User: How can a binder hold on to a mostly helical surface crowded with charges of both signs, with few nonpolar side chains among them? The target is the Rab GTPase-activating protein tbc-8 from Caenorhabditis elegans, and the binder is a nanobody, numbered sequentially along its chain.

Target sequence: INTKEVRRMAWPYLLGLFEWNESPESRLEQFTSQYWQDIEEWRVLEAEVRRRDEEAFRAARARKAASPVREESCDVFEDPNEPTCSQHYDRENLITLFRANLHRIDKDVERCDRNLMFFSNKDNLESLRRVMYTYVRRNLEEGYTQGMCDLLAPLLVTFEDEALTLECFSLLMLRQRGKFPQRPGMSKCLLNLRSLIQVVDPQIYALISDIDYAQALSFAFRWFLLDFKRELSYECTYKVWEVIWAAQ

Starting nanobody: EVQLVESGGRLVRTGGSLRLSCAASGFRFDWNAMGWFRQAPGKEREVVAAISWTGDSTMYADSVKGRFTISRDNAKNTVYLQMNSLKPEDTAVYYCARDDSYGEDFYTPSAYDYWGQGTQVTVSS

This is the structural model for those sequences.
């Protein structure tokens, strides 16, 4: 039994998808069925996004030819006095939100994989994209944040199962949610790093103690945001993640 | 590993015609608008033409309107520039580029994230 097979079996339990006394077979079938149903639903939205990209091209051409200033109206929230437009406004808003997220995902997926053999296979890139699209569709209020593909990719490489990967990634993101910009978890990480620097290297601490800690320690921001994923090989990343997950 | 490879540049006479091709790989070509740019010696890179991801919408610089036609074949992952009635001022290195603005700005080079190596077009008098 190789290390990858051990991880494939253990990681769902470490991430809390399954209880340690649980036999998961029926739940895995449910995850797979729901996953493909979700894909069918967002494929309709994807088609609308591509149509919207064509409309954007035409609008940019018209803007260049017409006036120096364009007013963007109808960016207003839902109006309760619009009796027939609320369904169209809700759908239009959904398409707009999904479009922005798809564009961000597509750029990250395209770049995430170029240094790893698994992602030299374009089918695996499409798997990564499908899982990320599905996650974001389920979590549109959170949306896509740059770097999510960096967290998703090692799970997909390990599981090679899109539905299981999605469910485990969703749990991982719950753990990571406190580290995004509007949350105190990143501030805690940077303040703890500053305190560690004070103990380990007082000379460096003296150099940074009179400036804002977020500015002084900006170099470490990515370390904590991505749990060192961009700083380590995949094998080292796996070991670090297992320690992090087991400690919680 | 996005790649854009231009071909078809050569020496032609004033009034002649030439077709450039740009083969694309490493990305979802059918989801991206594309542009042709050119750079003459001593000048900045300038837009020549742009085309939407479906090919239904196109844009041309004023200096080439009516003479150049941009087109694409999404089945072959290729964008083309048909250049007719060539003039000496069309002499330049021609570059194929991928739009990174999703239609917002197809005029400036900074709106494009990947570029080919270029193909030389020379128009003799």
């Amino acid at each position: 039994i190789n290390t990858k097979e051990v991880r494939r079996m253990a990681w769902p339990y470490l991430l809390g998808l399954f209880e340690w006394n649980e036999s998961p077979e029926s739940r895995l079938e449910q995850f797979t069925s729901q996953y493909w149903q979700d894909i069918e639903e967002w494929r309709v939205l994807e088609a609308e996004v591509r149509r919207r990209d064509e409309e954007a091209f035409r609008a940019a051409r018209a803007r260049k030819a017409a006036s120096p200033v364009r007013e963007e109206s109808c960016d207003v929230f839902e109006d309760p006095n619009e009796p027939t437009c609320s369904q169209h406004y809700d759908r239009e808003n959904l398409i707009t939100l999904f479009r922005a997220n798809l564009h961000r995902i597509d750029k990250d997926v395209e770049r995430c994989d170029r240094n790893l053999m698994f992602f030299s296979n374009k089918d695996n890139l499409e798997s990564l994209r499908r899982v990320m699209y599905t996650y974001v569709r389920r979590n549109l209020e959170e949306g896509y944040t740059q770097g999510m593909c960096d967290l998703l990719a090692p799970l997909l490489v390990t599981f090679e199962d899109e539905a299981l990967t999605l469910e485990c990634f969703s749990l991982l993101m719950l753990r990571q949610r406190g580290k995004f910009p509007q949350r105190p978890g990143m501030s805690k990480c940077l303040l703890n790093l500053r305190s560690l620097i004070q103990v380990v290297d007082p000379q460096i601490y003296a150099l940074i103690s009179d400036i804002d800690y977020a500015q002084a320690l900006s170099f470490a921001f990515r370390w904590f945001l991505l749990d060192f994923k961009r700083e380590l090989s995949y094998e080292c990343t796996y070991k670090v993640w297992e320690v992090i997950w087991a400690a919680q | 590993e996005v790649q854009l490879v231009e071909s078809g540049g050569r020496l032609v006479r004033t009034g002649g015609s030439l077709r450039l091709s740009c083969a694309a790989s490493g990305f979802r070509f059918d989801w991206n608008a594309m542009g042709w740019f050119r750079q003459a010696p001593g000048k900045e890179r300038e837009v020549v033409a742009a085309i939407s991801w479906t090919g239904d919408s196109t844009m041309y610089a004023d200096s080439v309107k009516g003479r150049f036609t941009i087109s694409r074949d999404n089945a072959k992952n290729t964008v083309y520039l048909q250049m007719n009635s060539l003039k000496p001022e069309d002499t330049a290195v021609y570059y194929c580029a991928r739009d990174d603005s999703y239609g917002e700005d197809f005029y400036t080079p900074s709106a494009y994230d990947y570029w080919g190596q270029g193909t030389q077009v020379t128009v003799s008098s």

Expert: It has to cover the available nonpolar surface while finding partners for the charged groups it takes out of water. All structures and outcomes here are computed predictions, untested by experiment. Each variant is compared with the parent sequence, meaning the best design up to that point.

User: What does D100->Y in CDR3 do?

Expert: Predicted binding is greatly reduced. The binder's D100 forms a salt bridge with the target's K107, and with tyrosine there the nanobody cannot be placed reliably. Losing the charge and adding a bulky ring may both contribute.

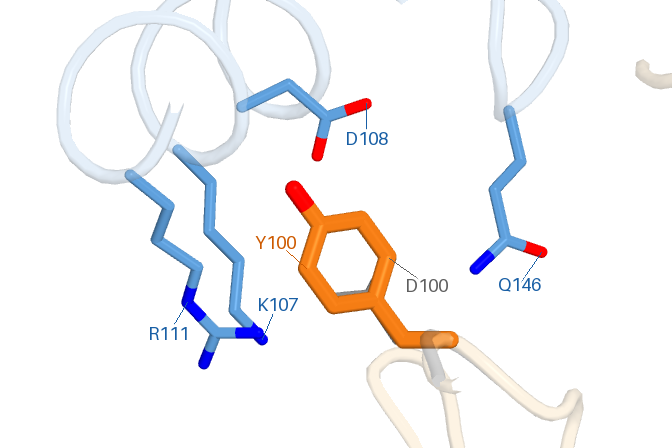
D100->Y with the old binder laid onto the new pose, showing the old side chain in gray, the new one in orange and target K107, D108, R111 and Q146 in blue. These views use one predicted model apiece and draw its polar contacts as dashes; a bond that most other predictions lack is treated as absent in the text.

User: And D100->M?

Expert: This mutation reduces predicted binding, though less severely. The binding geometry is again uncertain. Methionine is flexible but cannot pair with target K107 as an acid does, which suggests that tyrosine's ring is not the whole problem.

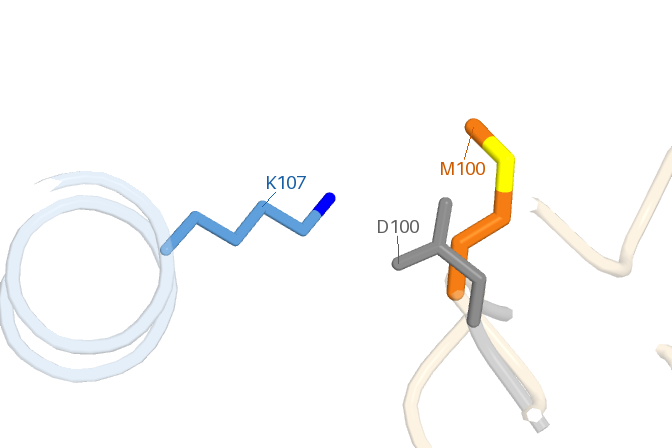
D100->M beside target K107.

User: What about Y102->S, further along CDR3?

Expert: Predicted binding is essentially unchanged. Y102 rests against target H103 and hydrogen-bonds with its backbone and with target R99, whereas serine only grazes target F77 and R99. The nanobody shifts: its R28 trades target E126 for E46, and its D100 loses the bridge to target K107. New contacts may offset the losses, and the parent sequence stays.

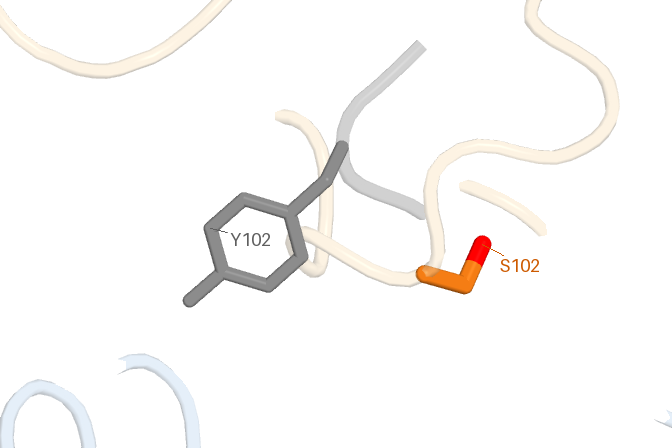
Y102->S, with the old binder laid onto the new pose.

User: How does D100->E fare?

Expert: It improves predicted binding and joins the parent sequence. Glutamate keeps the salt bridge to target K107 and adds a backbone hydrogen bond to it. Nearby, binder Y102 gains contact with target D53 and gives up its hydrogen bond to target H103. Alongside the tyrosine and methionine variants, this suggests that the position suits an acid, with the longer one fitting better.

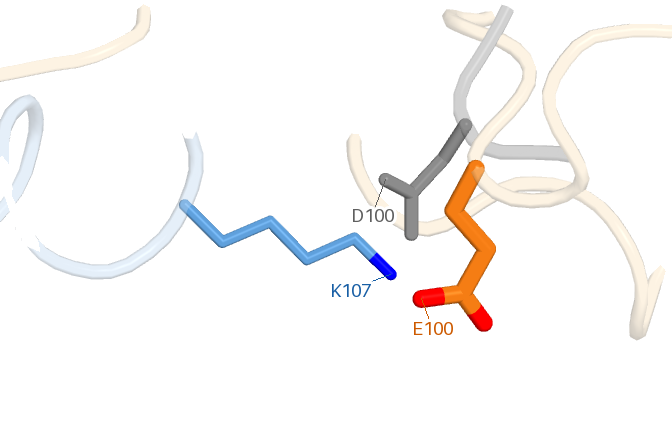
D100->E beside target K107.

User: What happens with E104->M in the same loop?

Expert: There is a large reduction in predicted binding. In the parent sequence, E104 lies against target A56, makes a backbone hydrogen bond to target R63 and pairs with target R99. Methionine leaves no dependable model of the complex, plausibly because the acid helps hold CDR3 against this basic patch.

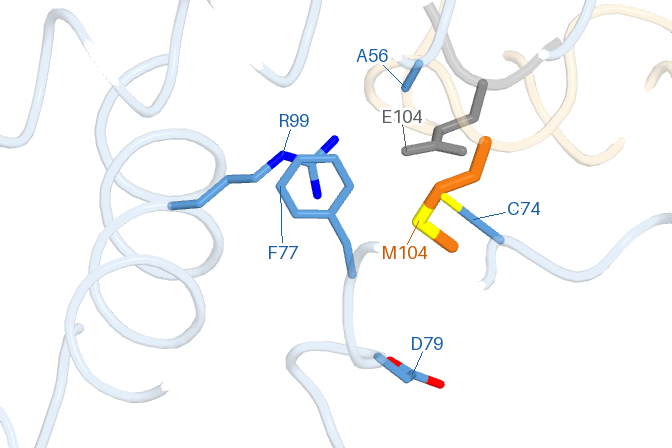
E104->M among target A56, C74, F77, D79 and R99.

User: And next door, D105->G?

Expert: Predicted binding is reduced. Neither residue makes lasting contact with the target, so the effect looks indirect. Binder E100 loses its bridge to target K107, and binder W31 and T54 lose some packing, although binder D30 gains a bridge to target R50. Glycine may make CDR3 too flexible to keep its shape.

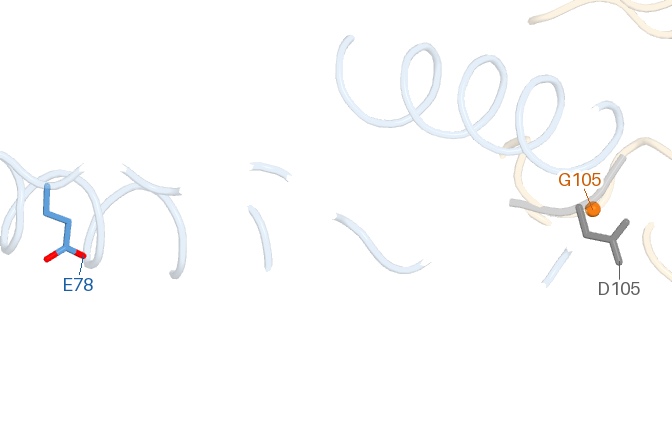
D105->G with target E78.

User: What does M59->W in CDR2 do?

Expert: Predicted binding is greatly improved, and W59 is carried forward. Methionine touches target R61, while tryptophan spans both R61 and K64. Arginine and lysine have long hydrocarbon stems, and the broad indole ring probably covers these better. Aromatic rings can also interact favorably with positive charges.

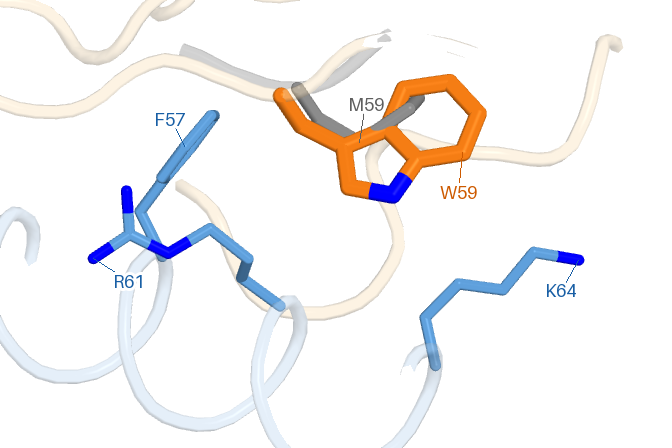
M59->W with target F57, R61 and K64.

User: How about R98->K, at the base of CDR3?

Expert: The variant leaves predicted binding about the same, so R98 stays. Either residue forms a salt bridge with target E110, while contacts rearrange around binder R28 and Y102. A positive charge seems sufficient here, whichever side chain supplies it.

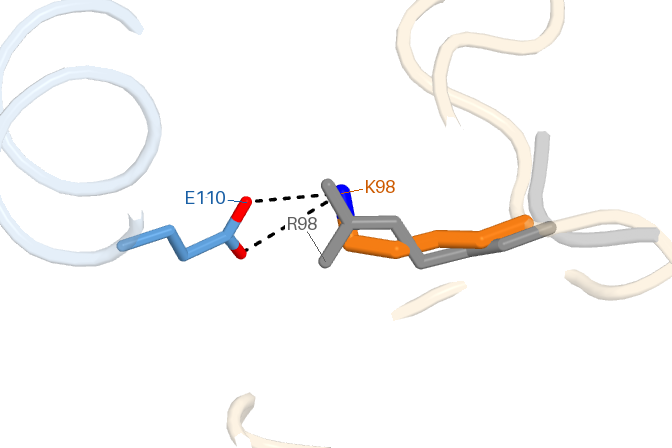
R98->K beside target E110.

User: What comes of T54->A in CDR2?

Expert: No real change in predicted binding follows, and the mutation is not kept. Threonine touches target E54 and hydrogen-bonds to it. Alanine has no hydroxyl but stays in contact, and its backbone and that of binder W53 now bond to E54. These may compensate for the missing hydroxyl and for a bond lost from binder S57.

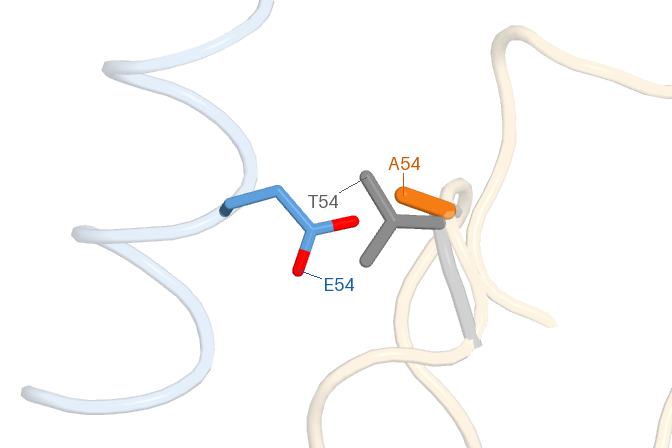
T54->A beside target E54.

User: And T54->G?

Expert: Predicted binding is again roughly unchanged, so the parent sequence stands. Glycine hardly reaches target E54, suggesting that threonine's contacts are dispensable. Elsewhere, binder E1 gains a salt bridge to target R114 as binder R28 loses its bridge to target E126, which could mask a local cost.

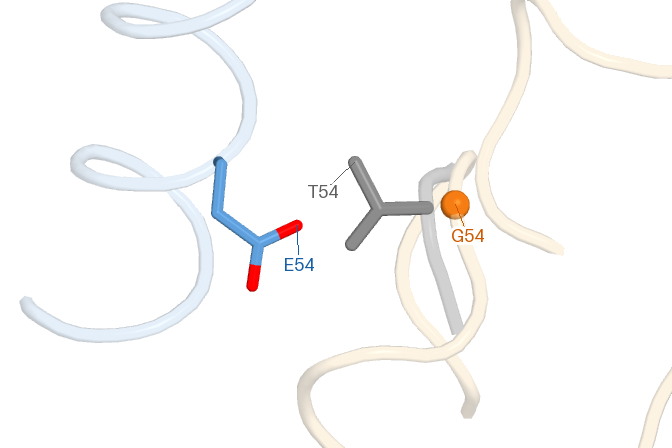
T54->G with target E54.

User: What about T54->S?

Expert: A slight improvement in predicted binding brings S54 into the parent sequence. Serine keeps the hydrogen bond to target E54 without threonine's packing. Binder R28 gains a salt bridge to target D106 and a hydrogen bond to target Y133, and binder D30 gains a backbone hydrogen bond to target R50. Since alanine and glycine are tolerated, the small benefit may come from these CDR1 adjustments more than from the hydroxyl.

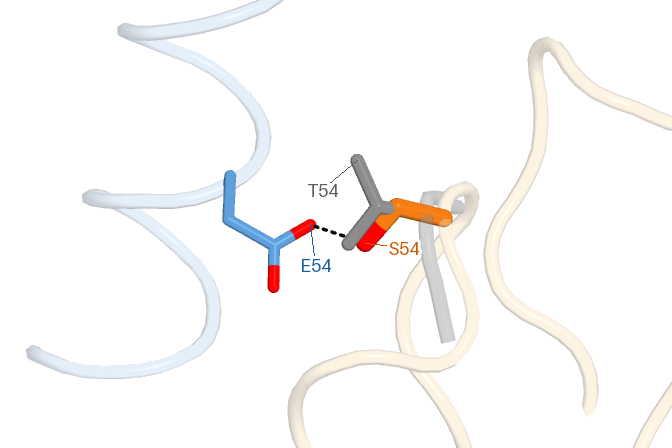
T54->S next to target E54.

User: How does I51->W, also in CDR2, turn out?

Expert: It sharply reduces predicted binding. Isoleucine only brushes target F57, yet the tryptophan variant has no trustworthy bound arrangement. Interface contacts do not explain this. The position usually faces into a nanobody's core, so a large ring might distort CDR2.

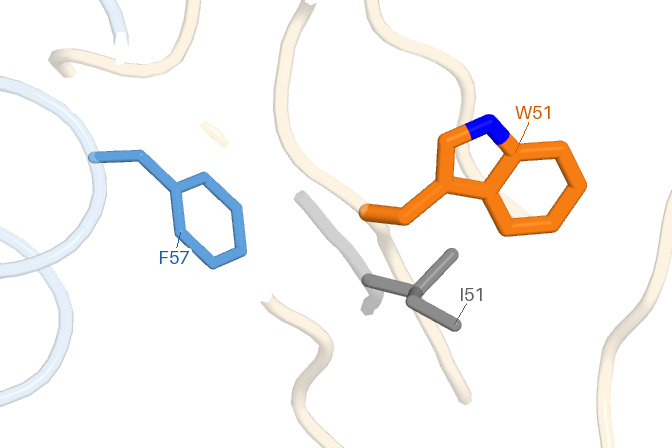
I51->W with target F57.

User: What is the effect of D56->H in that loop?

Expert: Predicted binding is effectively unchanged, and D56 remains. Aspartate sits near the similarly charged target E54, which histidine scarcely contacts. That repulsion may be weak, or its relief may be offset as binder D105 comes close to another acid, target E72.

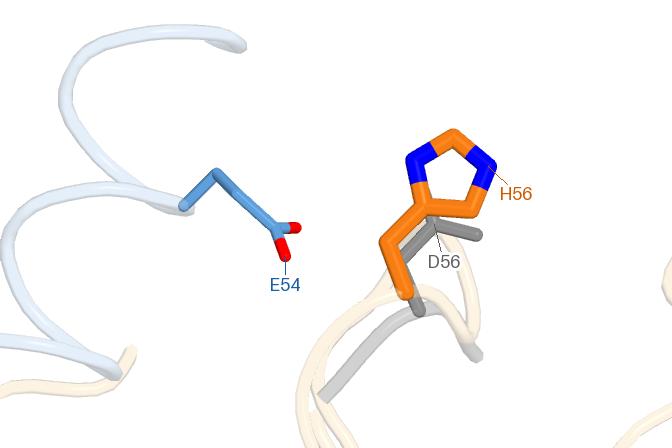
D56->H with target E54.

User: And F106->I in CDR3?

Expert: This leaves predicted binding much as it is, so F106 is retained. Phenylalanine lies across target F57, A60 and R61, whereas isoleucine reaches only F57. Binder W59 also loses contact with target K64, while binder Y107 gains a hydrogen bond to the backbone of target A60. Nonpolar contact with F57, helped by that bond, may be enough.

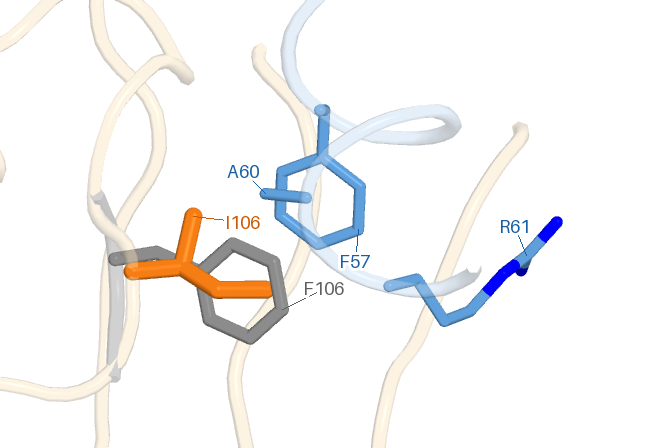
F106->I with target F57, A60 and R61.

User: Which design is best overall?

Expert: It is M59->W/T54->S/D100->E, with a confidently modelled interface and greatly improved predicted binding relative to the start.

Final nanobody: EVQLVESGGRLVRTGGSLRLSCAASGFRFDWNAMGWFRQAPGKEREVVAAISWSGDSTWYADSVKGRFTISRDNAKNTVYLQMNSLKPEDTAVYYCARDESYGEDFYTPSAYDYWGQGTQVTVSS

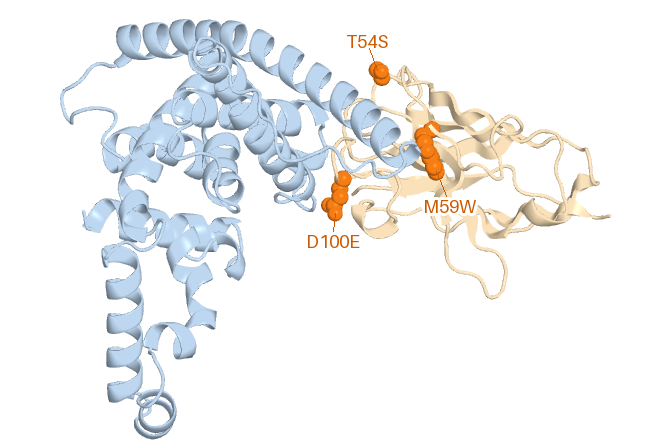
The whole final complex, with the target pale blue, the binder pale orange and the side chains that differ from the start as orange spheres.

User: What does this target want from a binder?

Expert: The predictions favor a broad aromatic side chain at binder position 59, covering target R61 and K64, and acids at 100 and 104, facing target K107 and R99. Glutamate is preferred at 100. Around target F57, binder A33, A50 and F106 supply nonpolar contact, with isoleucine also acceptable at 106. Either arginine or lysine at 98 pairs with target E110. Serine has a slight edge at binder position 54, while 56 and 102 tolerate the replacements tried.

The predictions disfavor swapping the acids at 100 or 104 for hydrophobic residues, putting tryptophan at 51, or putting glycine at 105. Those last positions make little contact with the target, so their likely job is to support the loops that do.